# Reading a minibinder's interface with D-ribose pyranase

The target is D-ribose pyranase from *Shouchella clausii*.

Target sequence: MKKLGILNRDIARVLASLGHTDQIVIADCGLPIPSNVECIDLSIRLGVPNFVDVLTEVLADMEVELMMAATEVRTESPSIHQELENRQISIRYLPHDELKAETSKAKAIIRTGECAPYANVILRAGVIF

Starting minibinder: GSERARIQREYARVDVEYKAVMAELRERSRAGHSSDEPADEALYDEDFRLWRELDRLKALLAQ

Folding the sequences together gives this model.
């Protein structure tokens, strides 16, 4: 059995397949999912699993060189905003409509049960040293 | 040369520029700069352009 890491087989598969510059999304429960993008739906009920827990587990297994998030998260969900900033990874903020358009380019979208508005992040894969 | 070789050379040129932009963004982030500063905004706009070019070129090479 592997010592640590993600047990969800779909997430593990997607992370193992990422090349440099590929992108995935961690989304709140309300984000529209483009039809051309695989959705890994983790939601159980409102709030479960929450965004921060899923982000933390994904970042433990994925090298990320850039995050993109909605400008609106700064005022509408300040605790989510602070959690993103705490990761000390470069963040580009985009208007939410532009962020949604960029999600169509993701390899997969991991949907959480998160209820906070604008709790969505695009993660771009970096290189491992 | 062949069309594939041409695409590979263009990918390599764009990739050099992309890596330079990402290195600058990483350095600025470590120094505490925000994406709202004019210099950061310009770098993120360039990142957007370069990433989209790399993505398109990767798709062509995968065919």
């Amino acid at each position: 059995m592997k010592k640590l890491g993600i047990l969800n087989r779909d997430i593990a598969r997607v992370l193992a397949s990422l090349g440099h510059t590929d992108q995935i999304v961690i989304a709140d429960c309300g984000l529209p999912i483009p039809s051309n993008v695989e959705c890994i739906d983790l939601s159980i009920r409102l709030g479960v699993p929450n965004f921060v827990d899923v982000l933390t587990e994904v970042l433990a297994d994925m090298e990320v060189e850039l995050m993109m998030a909605a400008t609106e998260v700064r005022t509408e969900s300040p605790s989510i905003h602070q959690e993103l900033e705490n990761r000390q990874i470069s963040i580009r903020y985009l208007p939410h409509d532009e962020l949604k358009a960029e999600t169509s380019k993701a390899k997969a979208i991991i949907r959480t049960g998160e209820c906070a508005p604008y709790a969505n992040v695009i993660l771009r894969a970096g290189v491992i040293f | 040369g062949s069309e594939r070789a041409r695409i590979q050379r263009e990918y390599a040129r764009v990739d050099v520029e992309y890596k330079a932009v990402m290195a600058e963004l990483r350095e600025r982030s470590r120094a505490g700069h925000s994406s709202d500063e004019p210099a950061d905004e310009a770098l993120y706009d360039e990142d957007f352009r370069l990433w989209r070019e790399l993505d398109r070129l990767k798709a062509l090479l995968a065919q």

Nothing here is measured: all structures and outcomes are computed predictions.

## Along helix 1

Q: The binder's Arg26, on helix 1, only grazes target Ser90. How does Arg26→Thr alter the interaction?

A: The predicted interaction is essentially unaltered, so the starting design remains the incumbent, the best so far. Threonine also just grazes Ser90, suggesting that neither side chain contributes much. Elsewhere, binder Ser34 gains a hydrogen bond to target Glu85, while binder Phe48 loses packing and binder Lys58 loses its salt bridge to target Asp22.

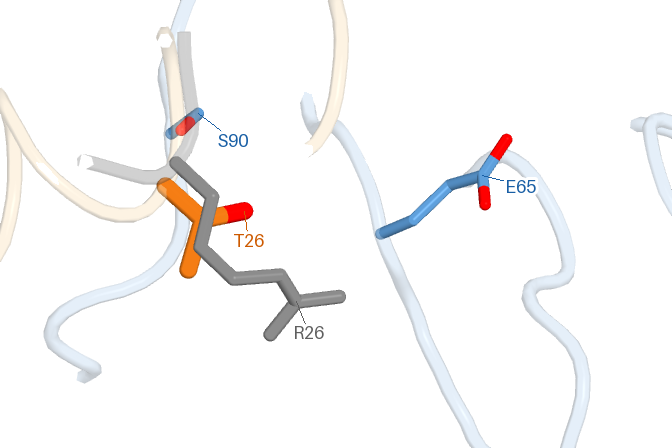
Arg26→Thr, with the old side chain in gray, the new one in orange, and target Glu65 and Ser90 in blue. Each close-up shows one of several predicted models, with close polar atoms joined by dashes; the description keeps to bonds found in a majority of the models.

Q: Binder Tyr18, on the same helix, rests against target His20 and Thr21 and hydrogen-bonds to Glu65 and Arg124. What is the expected outcome of Tyr18→His?

A: Binding is likely comparable, and the incumbent stays. The smaller histidine keeps only the bond to Arg124, and binder Leu25 loses its backbone hydrogen bond to target Ser90. The contacts don't explain why these losses cost so little.

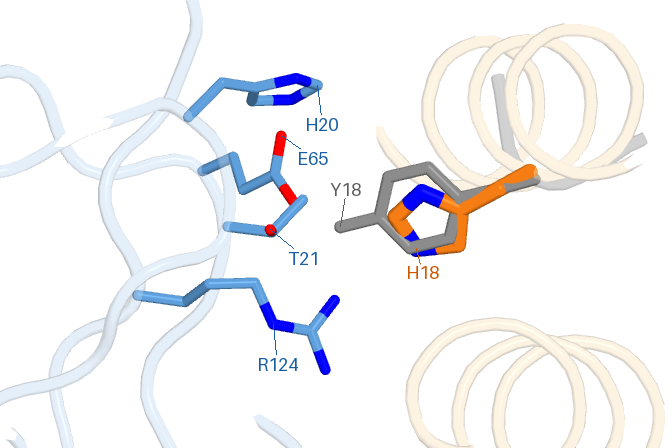
Tyr18→His beside target His20, Thr21, Glu65 and Arg124.

## Facing target Ile91 and His20

Q: On helix 2, binder Tyr44 lies against target Leu66 and Arg92, hydrogen-bonds to the backbone of Ile91, and bonds to Arg92 through its own backbone. Is Tyr44→Phe a downgrade?

A: No, it is a predicted upgrade and becomes the incumbent. Phenylalanine trades the hydrogen bond to Ile91 for packing against that residue and keeps the other contacts. This largely greasy patch probably suits a ring without a hydroxyl, a group that is costly to strip of water.

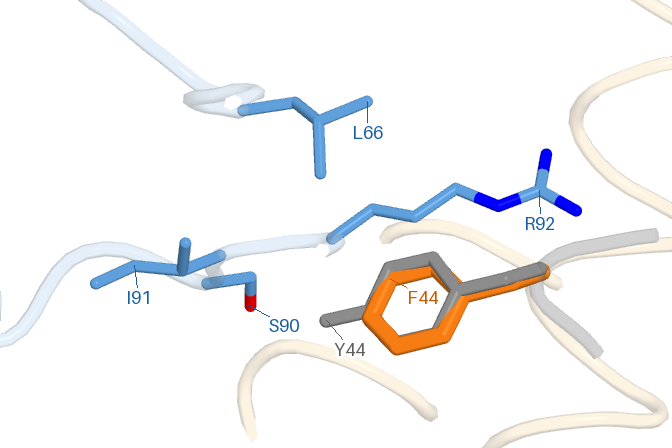
Tyr44→Phe among target Leu66, Ile91 and Arg92.

Q: Binder Lys19, on helix 1, makes glancing contact with target His20. Is Lys19→Arg a gain-of-affinity mutation?

A: Yes, predicted affinity improves slightly, and the mutation is carried forward. Arginine hydrogen-bonds to His20, perhaps because its guanidinium group offers more reach and more donors than lysine's amine.

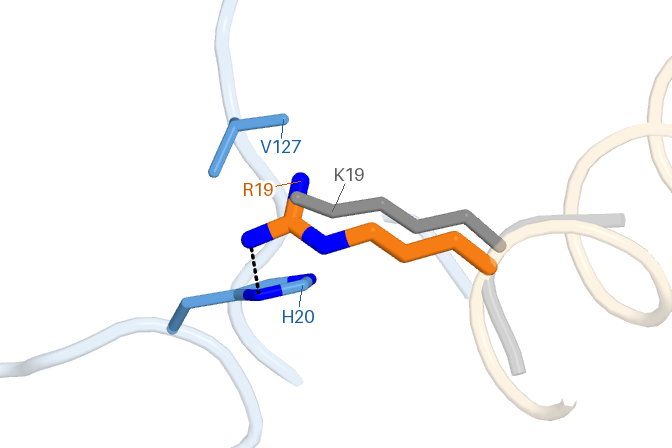
Lys19→Arg with target His20 and Val127.

Q: Binder Phe44 nestles against target Leu66, Ile91 and Arg92. If the bar is binding at least as well as the incumbent, does Phe44→Gln clear it?

A: No, it is predicted to fall far short. The candidate cannot be placed reliably on the target, so there are no contacts to read. A flexible, polar amide is presumably a poor substitute for a flat, nonpolar ring.

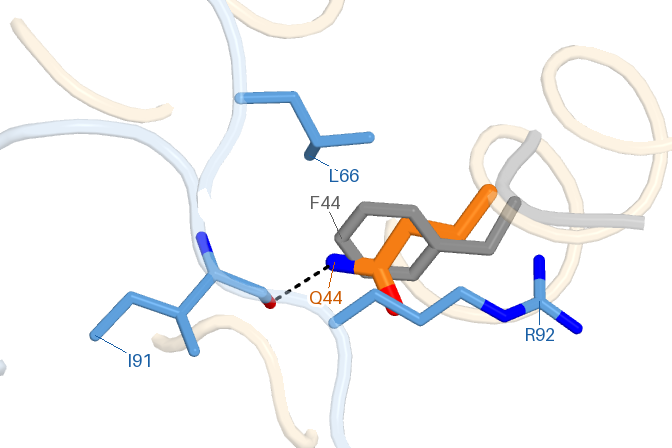
Phe44→Gln with target Leu66, Ile91 and Arg92.

Q: The incumbent therefore still has its ring against target Leu66, Ile91 and Arg92. How does Phe44→Asp fare?

A: It fares far worse in the prediction, with no trustworthy bound arrangement. Aspartate could in principle pair with Arg92, but a short, charged side chain probably cannot replace the ring's packing. Phe44 stays.

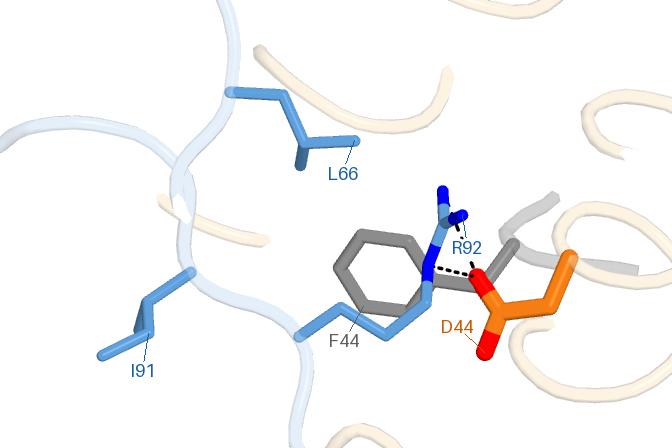
Phe44→Asp with target Leu66, Ile91 and Arg92.

## Where helix 1 meets the loop

Q: Binder Arg26 and Ser29, on helix 1, only brush target Ser90, and His33 in the binder's loop has no lasting target contact. How does Arg26→Lys + Ser29→Lys + His33→Met alter the interaction?

A: The modelled interaction is about as strong as before, and the candidate is set aside. Lys29 forms a salt bridge with target Glu85 and lies along Gln88, Ile89 and Ser90, while binder Lys26 and Met33 stay peripheral. Elsewhere, binder Arg19 and Ser35 lose their hydrogen bonds to the target, and binder Glu37 pairs with target Arg74 but nears the like-charged Glu85. Gains and losses may cancel.

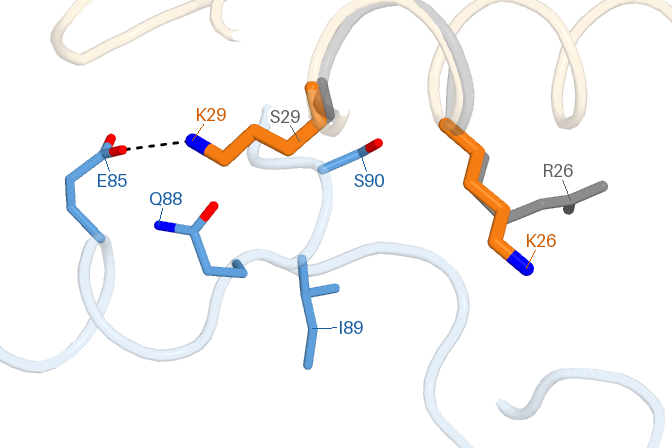
Arg26→Lys and Ser29→Lys with target Glu85, Gln88, Ile89 and Ser90.

## Along helix 2

Q: Binder Lys58, on helix 2, hydrogen-bonds to target Thr21 and forms a salt bridge with Asp22. What should we expect of Lys58→Asn?

A: Binding is predicted to be impaired, so lysine stays. Asparagine makes no stable target contact, probably being too short to span the gap, and it has no charge to attract Asp22. A new salt bridge between binder Glu41 and target Arg92 apparently fails to compensate.

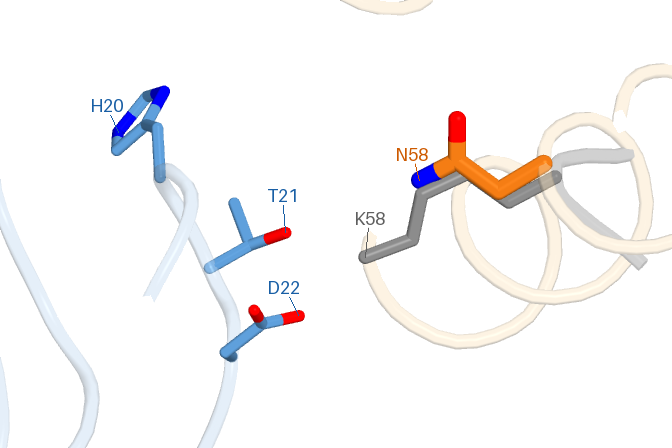
Lys58→Asn with target His20, Thr21 and Asp22.

Q: Binder Trp51, on helix 2, hydrogen-bonds to the backbone of target Thr21 and presses against Gln23, Lys105 and Arg124. Should Trp51→Phe be considered a downgrade?

A: Yes, it is a predicted downgrade and is dropped. Phenylalanine contacts Thr21, Gln23 and Arg124 but gives up the hydrogen bond and the packing against Lys105. Binder Lys58 also loses its salt bridge. A smaller ring with no polar group may suit these polar surroundings less well.

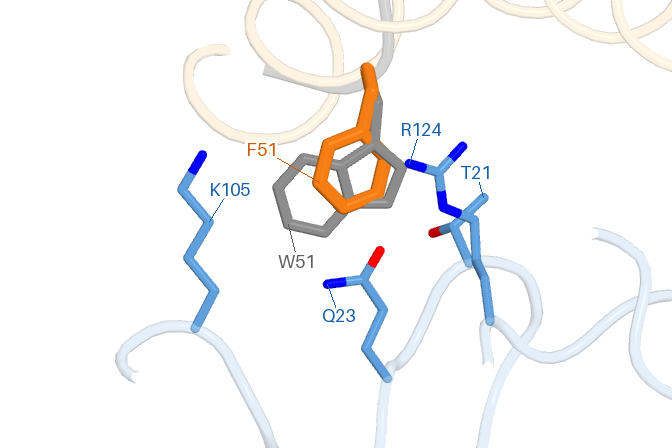
Trp51→Phe among target Thr21, Gln23, Lys105 and Arg124.

Q: Phe44→Ile puts a different hydrophobic side chain where the binder's ring meets target Leu66, Ile91 and Arg92. Does it gain affinity?

A: No, predicted affinity falls sharply, and the incumbent stands. No dependable binding pose emerges. Hydrophobicity alone seems insufficient, as branched isoleucine lacks the ring's reach and flat face.

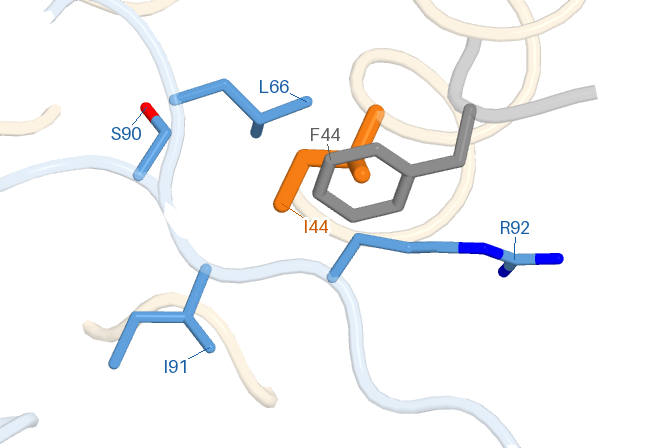
Phe44→Ile with target Leu66, Ile91 and Arg92.

## The loop and its flanking helices

Q: Ser35, in the binder's loop, hydrogen-bonds to target Arg74. Is Ser35→Met at least as good as the incumbent?

A: No, its computed binding falls far short, and serine stays. Methionine loses that bond and merely skims target Ile91. Binder Tyr18 and Arg19 also lose contacts, although binder Ser29 and Glu41 gain some. A long, nonpolar side chain may leave the loop without a polar anchor.

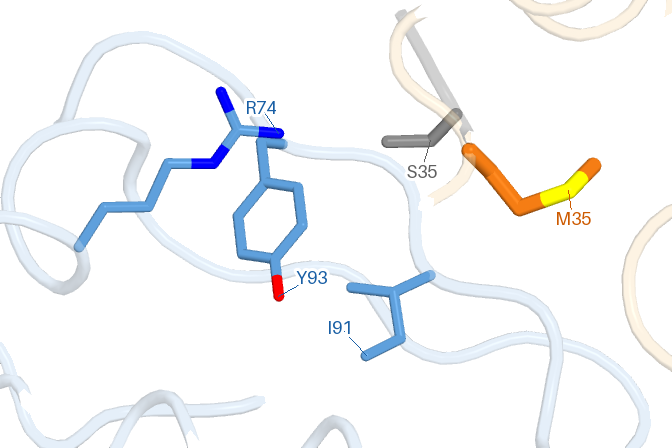
Ser35→Met with target Arg74, Ile91 and Tyr93.

Q: On helix 1, binder Met22 leans on target Glu65 and binder Ser29 brushes target Ser90. On helix 2, binder Phe48 lightly touches target Arg92 and Glu102. How does Met22→Ile + Ser29→Lys + Phe48→Met fare?

A: It is predicted to fare far better and becomes the incumbent. Ile22 keeps the contact with Glu65. Lys29 pairs with target Glu85 and stretches along Gln88, Ile89 and Ser90, while Met48 only grazes target Met68, Arg92, Leu94 and Glu102.

Lysine's long hydrocarbon stem and charged tip look well suited to their site. Yet it makes the same contacts in the earlier triple mutant with no net benefit, so no single mutation can take the credit.

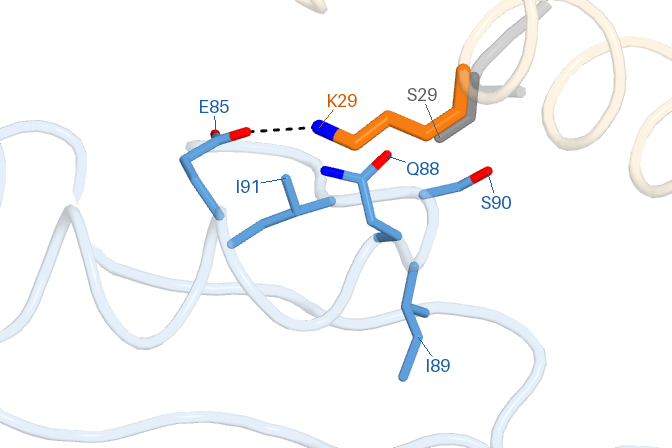
Ser29→Lys with target Glu85, Gln88, Ile89 and Ser90.

Q: In this incumbent's loop, Ser35 still hydrogen-bonds to target Arg74. How does Ser35→Asn alter the interaction?

A: Its predicted strength is about the same, so serine is retained. Asparagine lets go of Arg74, but hydrogen-bonds to target Glu85 and the backbone of Ile91, and also packs against Ile91. Set beside methionine, this suggests that having a hydrogen bond here matters more than which partner supplies it.

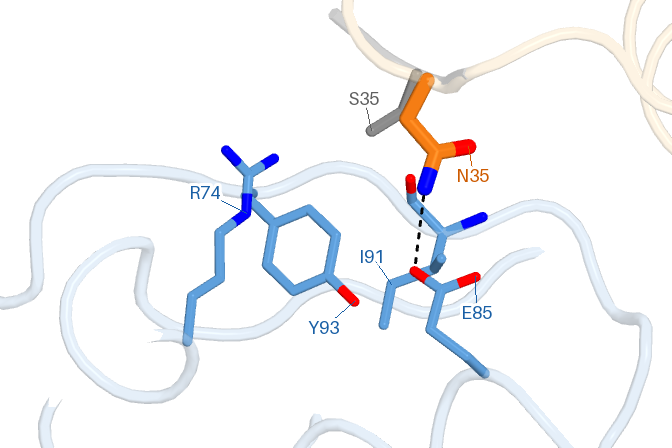
Ser35→Asn with target Arg74, Glu85 and Ile91.

## The aromatic positions of helix 2

Q: Binder Phe44 still sits against target Leu66, Ile91 and Arg92. What is the expected outcome of Phe44→Asp in this new background?

A: Binding is predicted to be severely impaired, and the mutation is dropped. This time there is a pose to read: aspartate keeps the backbone bond and packing with Arg92 and adds a salt bridge to it, but abandons Leu66 and Ile91. Among other shifts, binder Asp45 loses its salt bridge to Arg92 as binder Asp47 gains one. Charge pairing apparently cannot replace the ring.

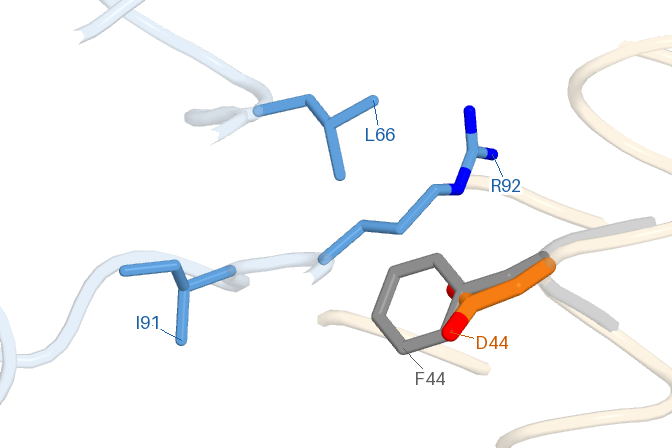
Phe44→Asp beside target Leu66, Ile91 and Arg92.

Q: Binder Trp51 hydrogen-bonds to the backbone of target Thr21 and rests against Thr21, Gln23, Lys105 and Arg124. Is Trp51→Tyr a downgrade?

A: No, the prediction is essentially a lateral move, and tryptophan stays. Tyrosine contacts Thr21, Gln23 and Arg124, and binder Lys58 loses its salt bridge, just as with phenylalanine. The contacts therefore don't explain the different outcomes. Tyrosine's polarity may help, or this incumbent may be more forgiving.

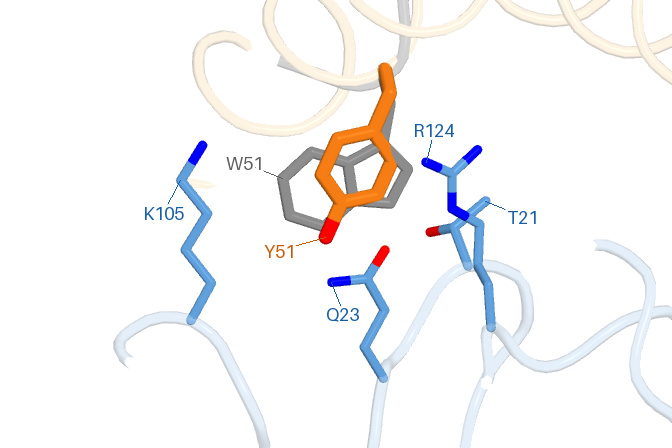
Trp51→Tyr among target Thr21, Gln23, Lys105 and Arg124.

## The whole interface

The best candidate carries Lys19→Arg + Met22→Ile + Ser29→Lys + Tyr44→Phe + Phe48→Met. It is predicted to bind far better than the start, with a confidently modelled interface.

Final sequence: GSERARIQREYARVDVEYRAVIAELRERKRAGHSSDEPADEALFDEDMRLWRELDRLKALLAQ

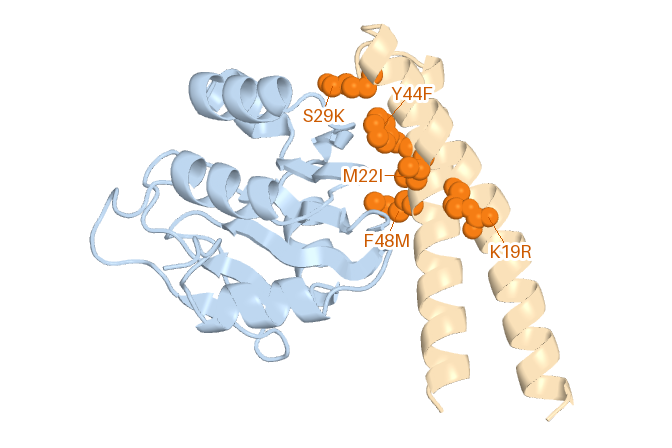
The final complex, with the target in pale blue, the binder in pale orange, and side chains that differ from the start as orange spheres.

Above all, the predictions favor an aromatic ring at binder position 44, against target Leu66, Ile91 and Arg92, with phenylalanine ahead of tyrosine. Binder position 51 appears to prefer an aromatic with a polar group, position 58 a long, positive side chain reaching target Thr21 and Asp22, and position 35 a small hydrogen-bonding residue. Arginine has a slight edge at binder position 19, and Ile22, Lys29 and Met48 are favored as a set. Positions 18 and 26 tolerate the changes tried.

Around these, binder Asp36, Asp45, Asp47 and Arg52 pair with target Arg74, Arg92, Arg124 and Glu102 respectively, though no mutation tests them directly. In the binder, the predictions argue against glutamine, aspartate or isoleucine at 44 and methionine at 35, and less strongly against phenylalanine at 51 and asparagine at 58.